The binder covers a mostly helical surface of FliS, a flagellar secretion chaperone, here from a Deltaproteobacteria bacterium. Aliphatic and aromatic side chains form a hydrophobic patch, with charged and polar residues around its rim. The binder is a 121-residue nanobody that reaches this surface with all three CDR loops.

Target sequence: MIGAQSTAARYQQAQVGTADRGRLLLLMFDGGLKFLAQARANLAANDIGRFGYDLGRAQAIIAELLHTLDHAAGGQIAADLERLYQFMLQHLVEANRQKSVRHLDQVSRLLDIVASAFRDILRHGVPVVDAA

Starting nanobody: EVQLLESGGGLVQPGGSLRLSCAASGFDFEYYAMSWVRQAPGKGPEWVSGIMAIIGTTYYAASVKGRFTISRDNSKNTLYLQMNSLRAEDTAVYYCARPKFITPEDLSGPRGQGTLVTVSS

In silico complex, binder last:
Amino acid sequence: MIGAQSTAARYQQAQVGTADRGRLLLLMFDGGLKFLAQARANLAANDIGRFGYDLGRAQAIIAELLHTLDHAAGGQIAADLERLYQFMLQHLVEANRQKSVRHLDQVSRLLDIVASAFRDILRHGVPVVDAA
Amino acid sequence: EVQLLESGGGLVQPGGSLRLSCAASGFDFEYYAMSWVRQAPGKGPEWVSGIMAIIGTTYYAASVKGRFTISRDNSKNTLYLQMNSLRAEDTAVYYCARPKFITPEDLSGPRGQGTLVTVSS
Repeated sequence: MIGAQSTAARYQQAQVGTADRGRLLLLMFDGGLKFLAQARANLAANDIGRFGYDLGRAQAIIAELLHTLDHAAGGQIAADLERLYQFMLQHLVEANRQKSVRHLDQVSRLLDIVASAFRDILRHGVPVVDAA
Repeated sequence: EVQLLESGGGLVQPGGSLRLSCAASGFDFEYYAMSWVRQAPGKGPEWVSGIMAIIGTTYYAASVKGRFTISRDNSKNTLYLQMNSLRAEDTAVYYCARPKFITPEDLSGPRGQGTLVTVSS
């Protein structure tokens, strides 16, 4: 049947599309998190120019994650990821408007949680398939 | 160390109501999807309801939709399940869970010790 195995496979289908794109996906998550951390550091140093540059790079990566969702294959999981990525993008606009470390940290935390879920799926395979 | 502690279970007559609570600690509660899972005596676990992180979208198993309401209070690190119009088939141990994946339908991930709900006349 397609219970827990289906959940992990549907996550993979919603964002990855093909097996050979999994490595690119993980690099995108790592890059997005790196630019958010750099943006945070530059904001704390009051370097608003570099903060804006790093934030824009992070936003571009999250926009690409949003654009690469496969709604036909991913169904509700793709719709849920879309809502999360859209939230992140809008929240980063607010982080820039307010020069807000709090808004930045919220996006960094959420993106890391999403990235960790995909790292588990792609690095170790589908857990239910391995257990059965 | 993730800790989830359920409460609010008990004995209730059919048609009655209960509100379950789950106190969460050891992780940043507001950033995780949360769910309720139940296990009736002699049966496997059944996903009941879930709520997404941040945006708060809620999901329900068909068997409880319209009768149960999941909610969360991120300021108190607490998850709730309001159960109305209870039926005998709702009798189970109810577990608070933090799904491994972002969407709350996943049965994997840490869960608490559970709270018993008995619906009987």

Residues are numbered sequentially along each chain, not by an antibody scheme. All structures and outcomes are computed rather than measured, so every verdict on binding is a prediction.

## Variant 1: I54L

Binder Ile54, in CDR2, rests against target Phe87 and Leu110. Replacing it with leucine is predicted to help binding, and I54L is carried forward.

Leucine meets the same residues, while binder Tyr59 and Asp106 gain hydrogen bonds to target Arg83 and Thr7, respectively. Moving the side chain's branch point may let the binder settle better, although its Glu105 now lies near the like-charged target Asp80.

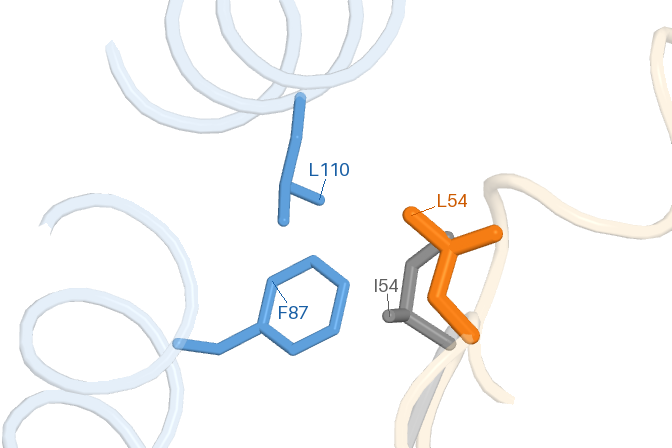
I54L beside target Phe87 and Leu110, with the old side chain gray, the new one orange and target residues blue. Here and below, any dashes link polar atoms that lie close in one sampled model; some don't hold up in repeat predictions, and the text doesn't count them.

## Variant 2: T57S+E105K

Binder Thr57, in CDR2, grazes target Arg83, while Glu105, in CDR3, lies against target Gln76 and near Asp80. The modeled complex suggests that this pair loosens binding, so it is set aside.

Ser57 remains marginal, and Lys105 finds no stable partner. The charge reversal should relieve repulsion, but losing the Gln76 contact may offset that. Neither substitution can be blamed alone.

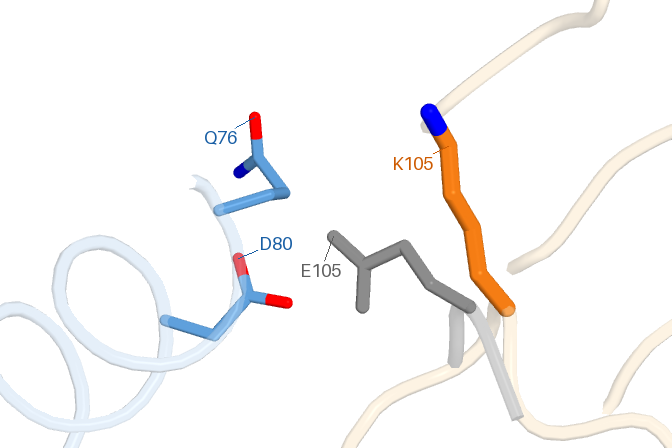
E105K with target Gln76 and Asp80.

## Variant 3: I102M

Binder Ile102, in CDR3, nestles among target Tyr11, Leu81, Leu84, Ile113 and Val114, and its backbone hydrogen-bonds to Tyr11. Relative to the running best, I102M gives an about equivalent predicted binder, and isoleucine stays.

Methionine keeps only the Ile113 contact. The contacts do not explain why so much loss costs so little.

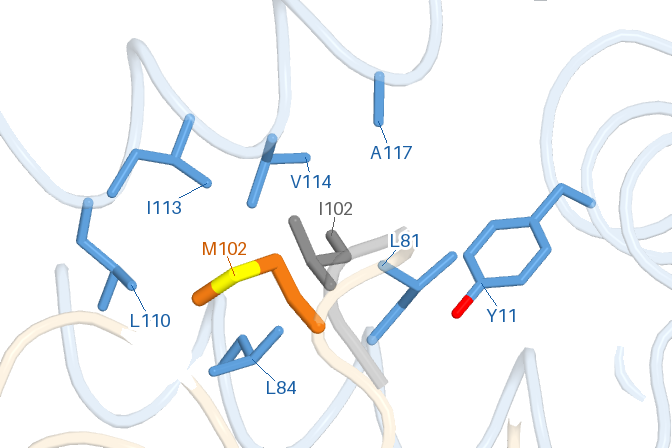
I102M among target Tyr11, Leu81, Leu84, Ile113 and Val114.

## Variant 4: Y31M

Binder Tyr31, in CDR1, lies across target Gln106, Arg109 and Ile113. Methionine here is predicted to hurt binding and is not kept.

The model cannot place this variant reliably. A flexible chain probably replaces the broad, rigid face of the ring poorly.

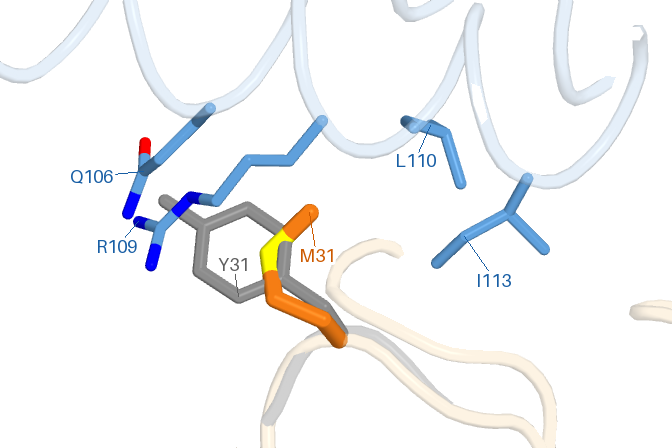
Y31M with target Gln106, Arg109, Leu110 and Ile113.

## Variant 5: A53G+T57S

In the binder's CDR2, Ala53 has no persistent target contact and Thr57 only brushes target Arg83. Modeling suggests that trimming both tightens binding, and they join I54L in the running best.

Neither new residue adds a contact. Elsewhere, binder Tyr31 reaches target Leu110 and the binder's Phe101 backbone hydrogen-bonds to target Tyr11, while binder Ile102 leaves target Leu81. The benefit looks indirect, perhaps a loop adjustment, and cannot be assigned to either substitution.

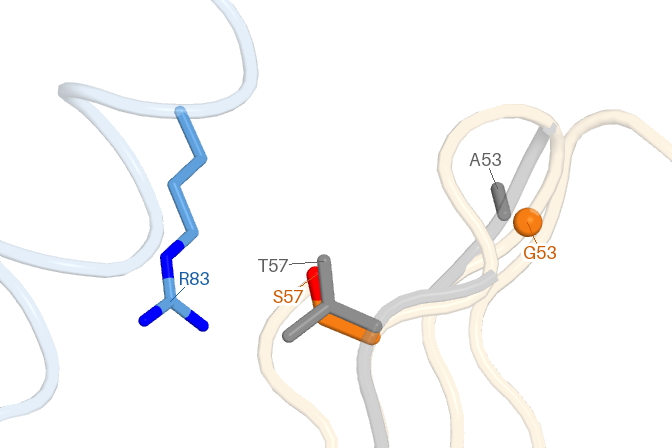
A53G+T57S with target Arg83.

## Variant 6: E30Q+E105Y

Binder Glu30, in CDR1, skims target Gln106, and binder Glu105 still sits near target Asp80. Relative to the running best, this pair makes a far poorer predicted binder and is dropped.

Gln30 stays peripheral, and Tyr105 leans on target Gln76 and Asp80. However, binder Met52 loses target Leu84, and the Phe101 backbone bond disappears. Accommodating the ring may disturb these contacts, though E30Q could also contribute.

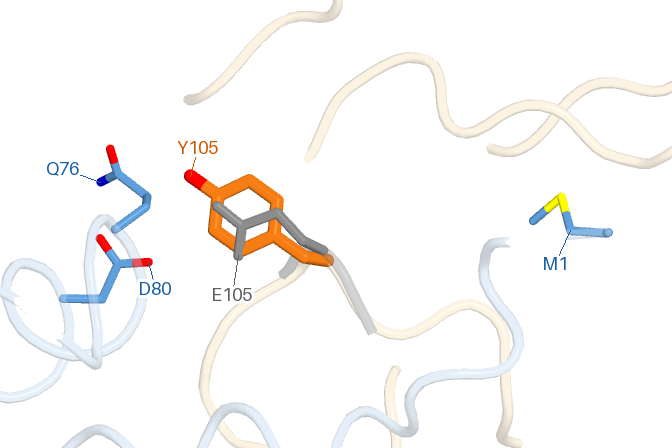
E105Y with target Met1, Gln76 and Asp80.

## Variant 7: T103M

Binder Thr103, in CDR3, touches target Tyr11 and Asp80, hydrogen-bonding to Tyr11 through both backbone and side chain. T103M is predicted to hurt binding severely, so threonine stays.

No dependable pose emerges. Methionine is longer and lacks the hydroxyl, which suggests that this site needs a compact hydrogen-bonding residue.

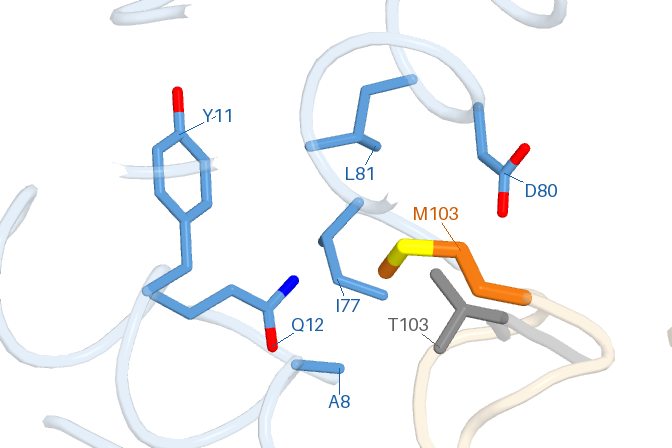
T103M with target Tyr11, Ile77, Asp80 and their neighbors.

## Variant 8: M52I+F101Y

Binder Met52, in CDR2, contacts target Asp80 and Leu84, while Phe101, in CDR3, sits against target Thr7, Tyr11 and Ile121. The modeled complex points to much looser binding for this pair, and neither substitution is kept.

The new contacts are uncertain. Branching near the backbone at 52 or an added hydroxyl at 101 could each spoil the fit.

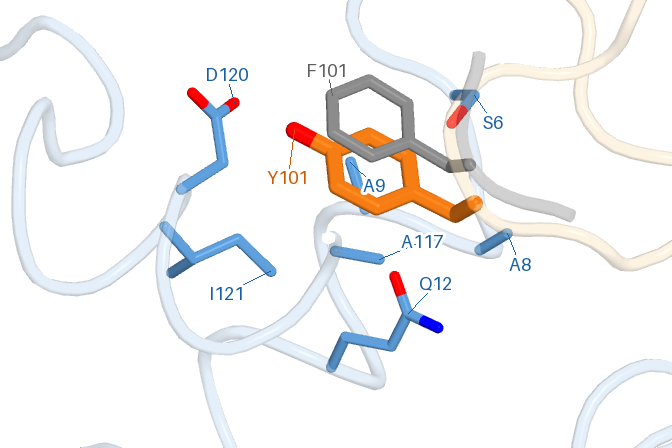
F101Y with target Ala8, Ala117, Asp120, Ile121 and nearby residues.

## Variant 9: I102F+T103D

Binder Ile102 now touches target Ile113 and Val114, and binder Thr103 holds target Tyr11 beside Asp80. Substituting both makes a far poorer predicted binder, leaving the running best unchanged.

The model settles on no reliable arrangement. Aspartate would plausibly be repelled by Asp80, and phenylalanine may crowd the hydrophobic patch.

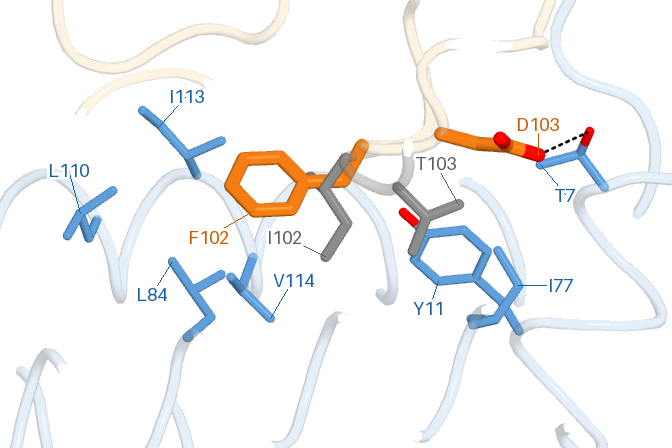
I102F+T103D with target residues including Tyr11, Leu84, Ile113 and Val114.

## Variant 10: E105D+L107G

In the binder's CDR3, Glu105 is close to target Asp80, and Leu107 makes no lasting target contact. Together these substitutions are predicted to hurt binding badly, and both are discarded.

With no trustworthy pose, the cause is conjecture: aspartate retains the negative charge, while glycine may leave CDR3 too mobile.

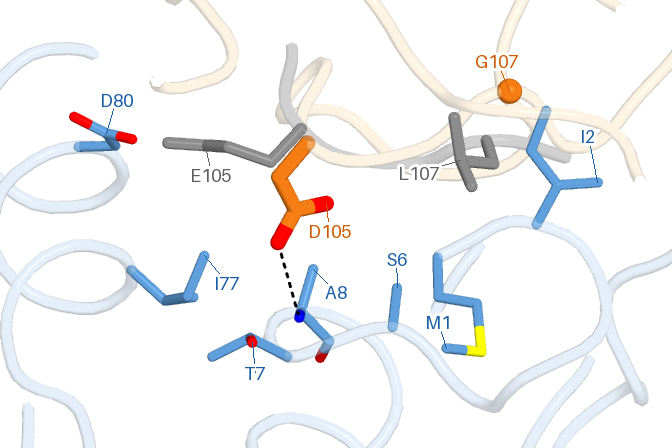
E105D+L107G with target residues including Met1, Thr7, Ile77 and Asp80.

## Variant 11: F101L

Binder Phe101 contacts target Thr7, Tyr11 and Ile121, with a backbone hydrogen bond to Tyr11. Modeling suggests that leucine loosens binding greatly, so phenylalanine remains.

The variant's placement is unresolved. Since leucine is also hydrophobic, the ring's size and flatness probably matter.

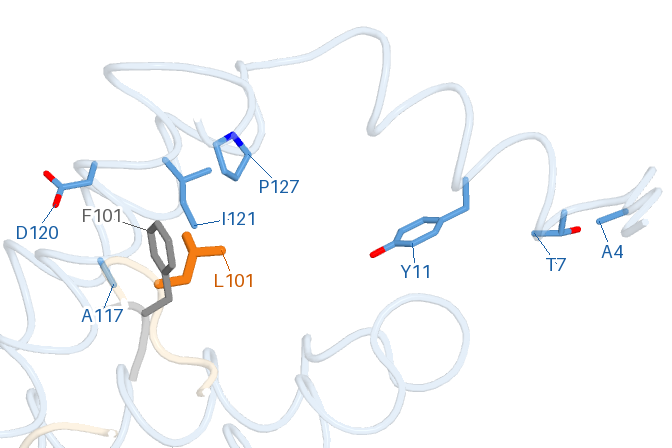
F101L with target Thr7, Tyr11, Ala117, Ile121 and their neighbors.

## Variant 12: Y59K+F101Y

Binder Tyr59, in CDR2, hydrogen-bonds to target Arg83, while binder Phe101 lies against target Thr7, Tyr11 and Ile121. Relative to the running best, the pair makes a poorer predicted binder and is not adopted.

Lys59 forms a salt bridge with target Asp80. Tyr101 keeps the ring's neighbors, adds target Ala8 and Ala117, and hydrogen-bonds to Asp120. But the Arg83 bond goes, as do bonds to Tyr11 from the backbone at 101 and the side chain of binder Thr103. Those losses may outweigh the gains.

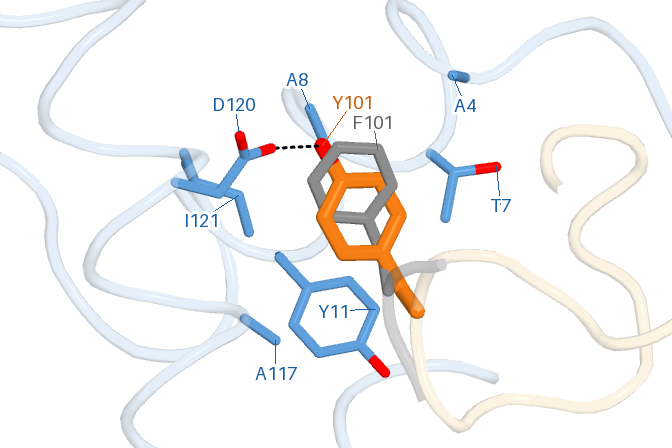
F101Y with target Thr7, Ala8, Tyr11, Ala117, Asp120 and Ile121.

## Variant 13: I55Q

Binder Ile55, in CDR2, fits against target Arg83, Leu84 and Phe87. Glutamine is predicted to hurt binding sharply, and isoleucine is retained.

No clear binding mode results. A polar amide would likely give up water here without finding compensating hydrogen bonds.

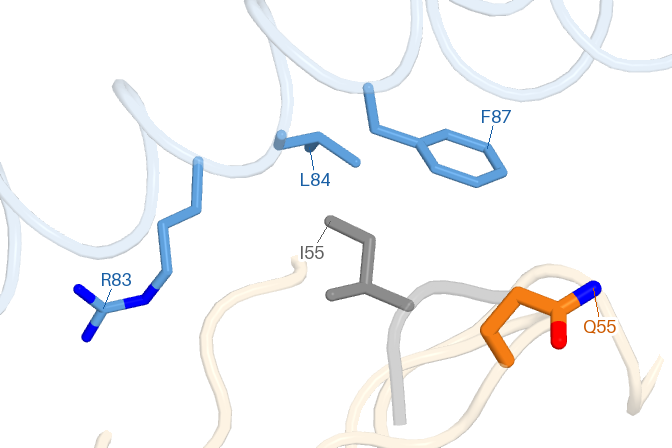
I55Q with target Arg83, Leu84 and Phe87.

## Variant 14: M52F+E105K

Binder Met52 touches target Asp80 and Leu84, and binder Glu105 lies near that same aspartate. The modeled complex suggests that this pair tightens binding greatly, and it becomes the running best.

Phe52 lies against target Asp80 and Arg83, while Lys105 contacts target Gln76 and forms a salt bridge with Asp80. Binder Phe101 gains target Phe118 but loses Thr7 and its backbone bond to Tyr11, and binder Ile102 gains target Leu110. Turning repulsion into attraction is an appealing explanation, yet E105K made no such bridge in variant 2. Lysine may need Phe52 or Gly53 to find its partner, and neither new substitution is tested alone.

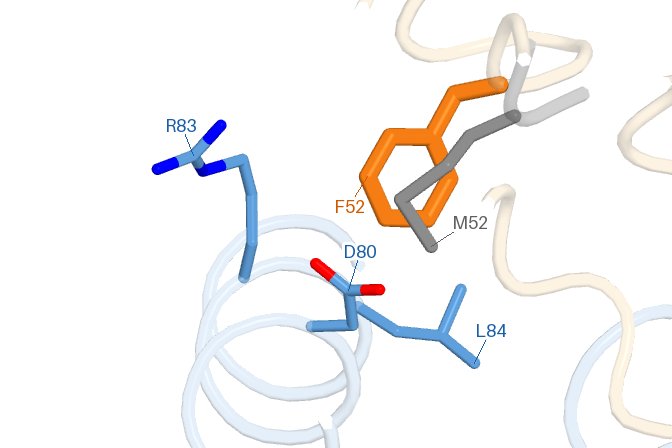
M52F with target Asp80, Arg83 and Leu84.

## Variant 15: T103N+L107K

Binder Thr103 hydrogen-bonds to target Tyr11 and touches Asp80, while binder Leu107 just reaches target Met1 and Thr7. Relative to the running best, this pair makes a far poorer predicted binder and is dropped.

The pose is too uncertain to read. Asparagine may not reproduce threonine's hydrogen-bond geometry, though the lysine could also be responsible.

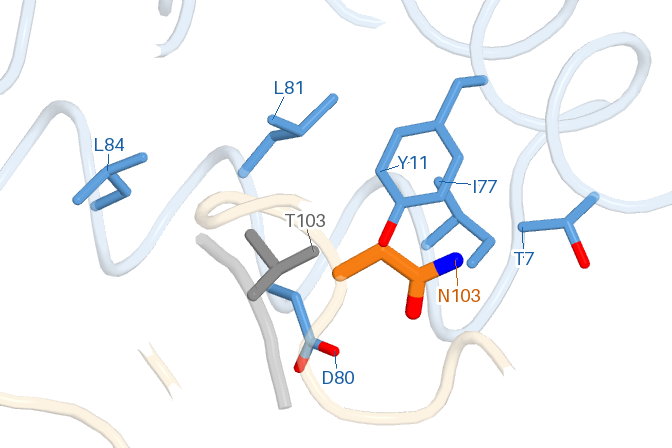
T103N, laid onto the earlier design's pose, with target Tyr11, Ile77, Asp80 and their neighbors.

## The design and its target

The overall best is variant 14, carrying M52F+A53G+I54L+T57S+E105K. Its interface is confidently modeled, and it is predicted to bind far better than the starting nanobody.

Final sequence: EVQLLESGGGLVQPGGSLRLSCAASGFDFEYYAMSWVRQAPGKGPEWVSGIFGLIGSTYYAASVKGRFTISRDNSKNTLYLQMNSLRAEDTAVYYCARPKFITPKDLSGPRGQGTLVTVSS

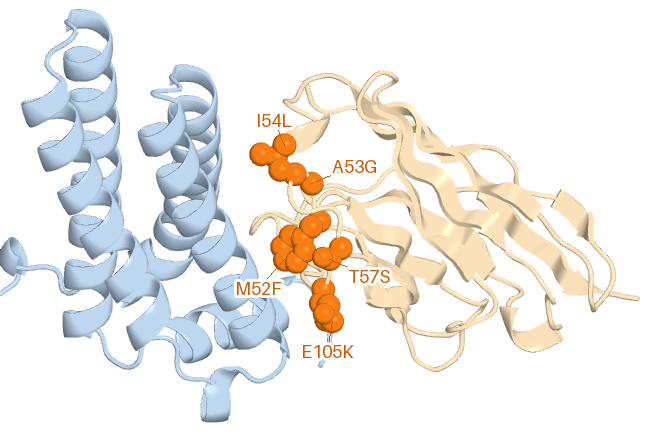
The final complex, with the target pale blue, the binder pale orange and side chains that differ from the start as orange spheres.

The predictions favor a binder that covers the hydrophobic patch with well-matched shapes. On the binder, that means leucine at 54 and a nonpolar residue at 55 against target Phe87, an aromatic ring at 31 over target Arg109 and Leu110, and phenylalanine at 101 among target Tyr11, Ala117, Phe118 and Ile121. Binder position 102, beside target Ile113, accepts isoleucine or methionine.

Around the rim, they favor binder Thr103 hydrogen-bonded to target Tyr11, and binder Phe52 and Lys105 together at target Asp80, with small residues at 53 and 57 in support. Binder Asp28 and Lys100 form salt bridges with target Arg109 and Asp120, though no variant tests them.

They disfavor removing the rings at 31 or 101, putting a polar amide at 55, or replacing Thr103. Both variants with tyrosine at 101 also fare worse, though each carries a second substitution. On this surface, a new contact does not guarantee better predicted binding, particularly when existing ones are lost along with it.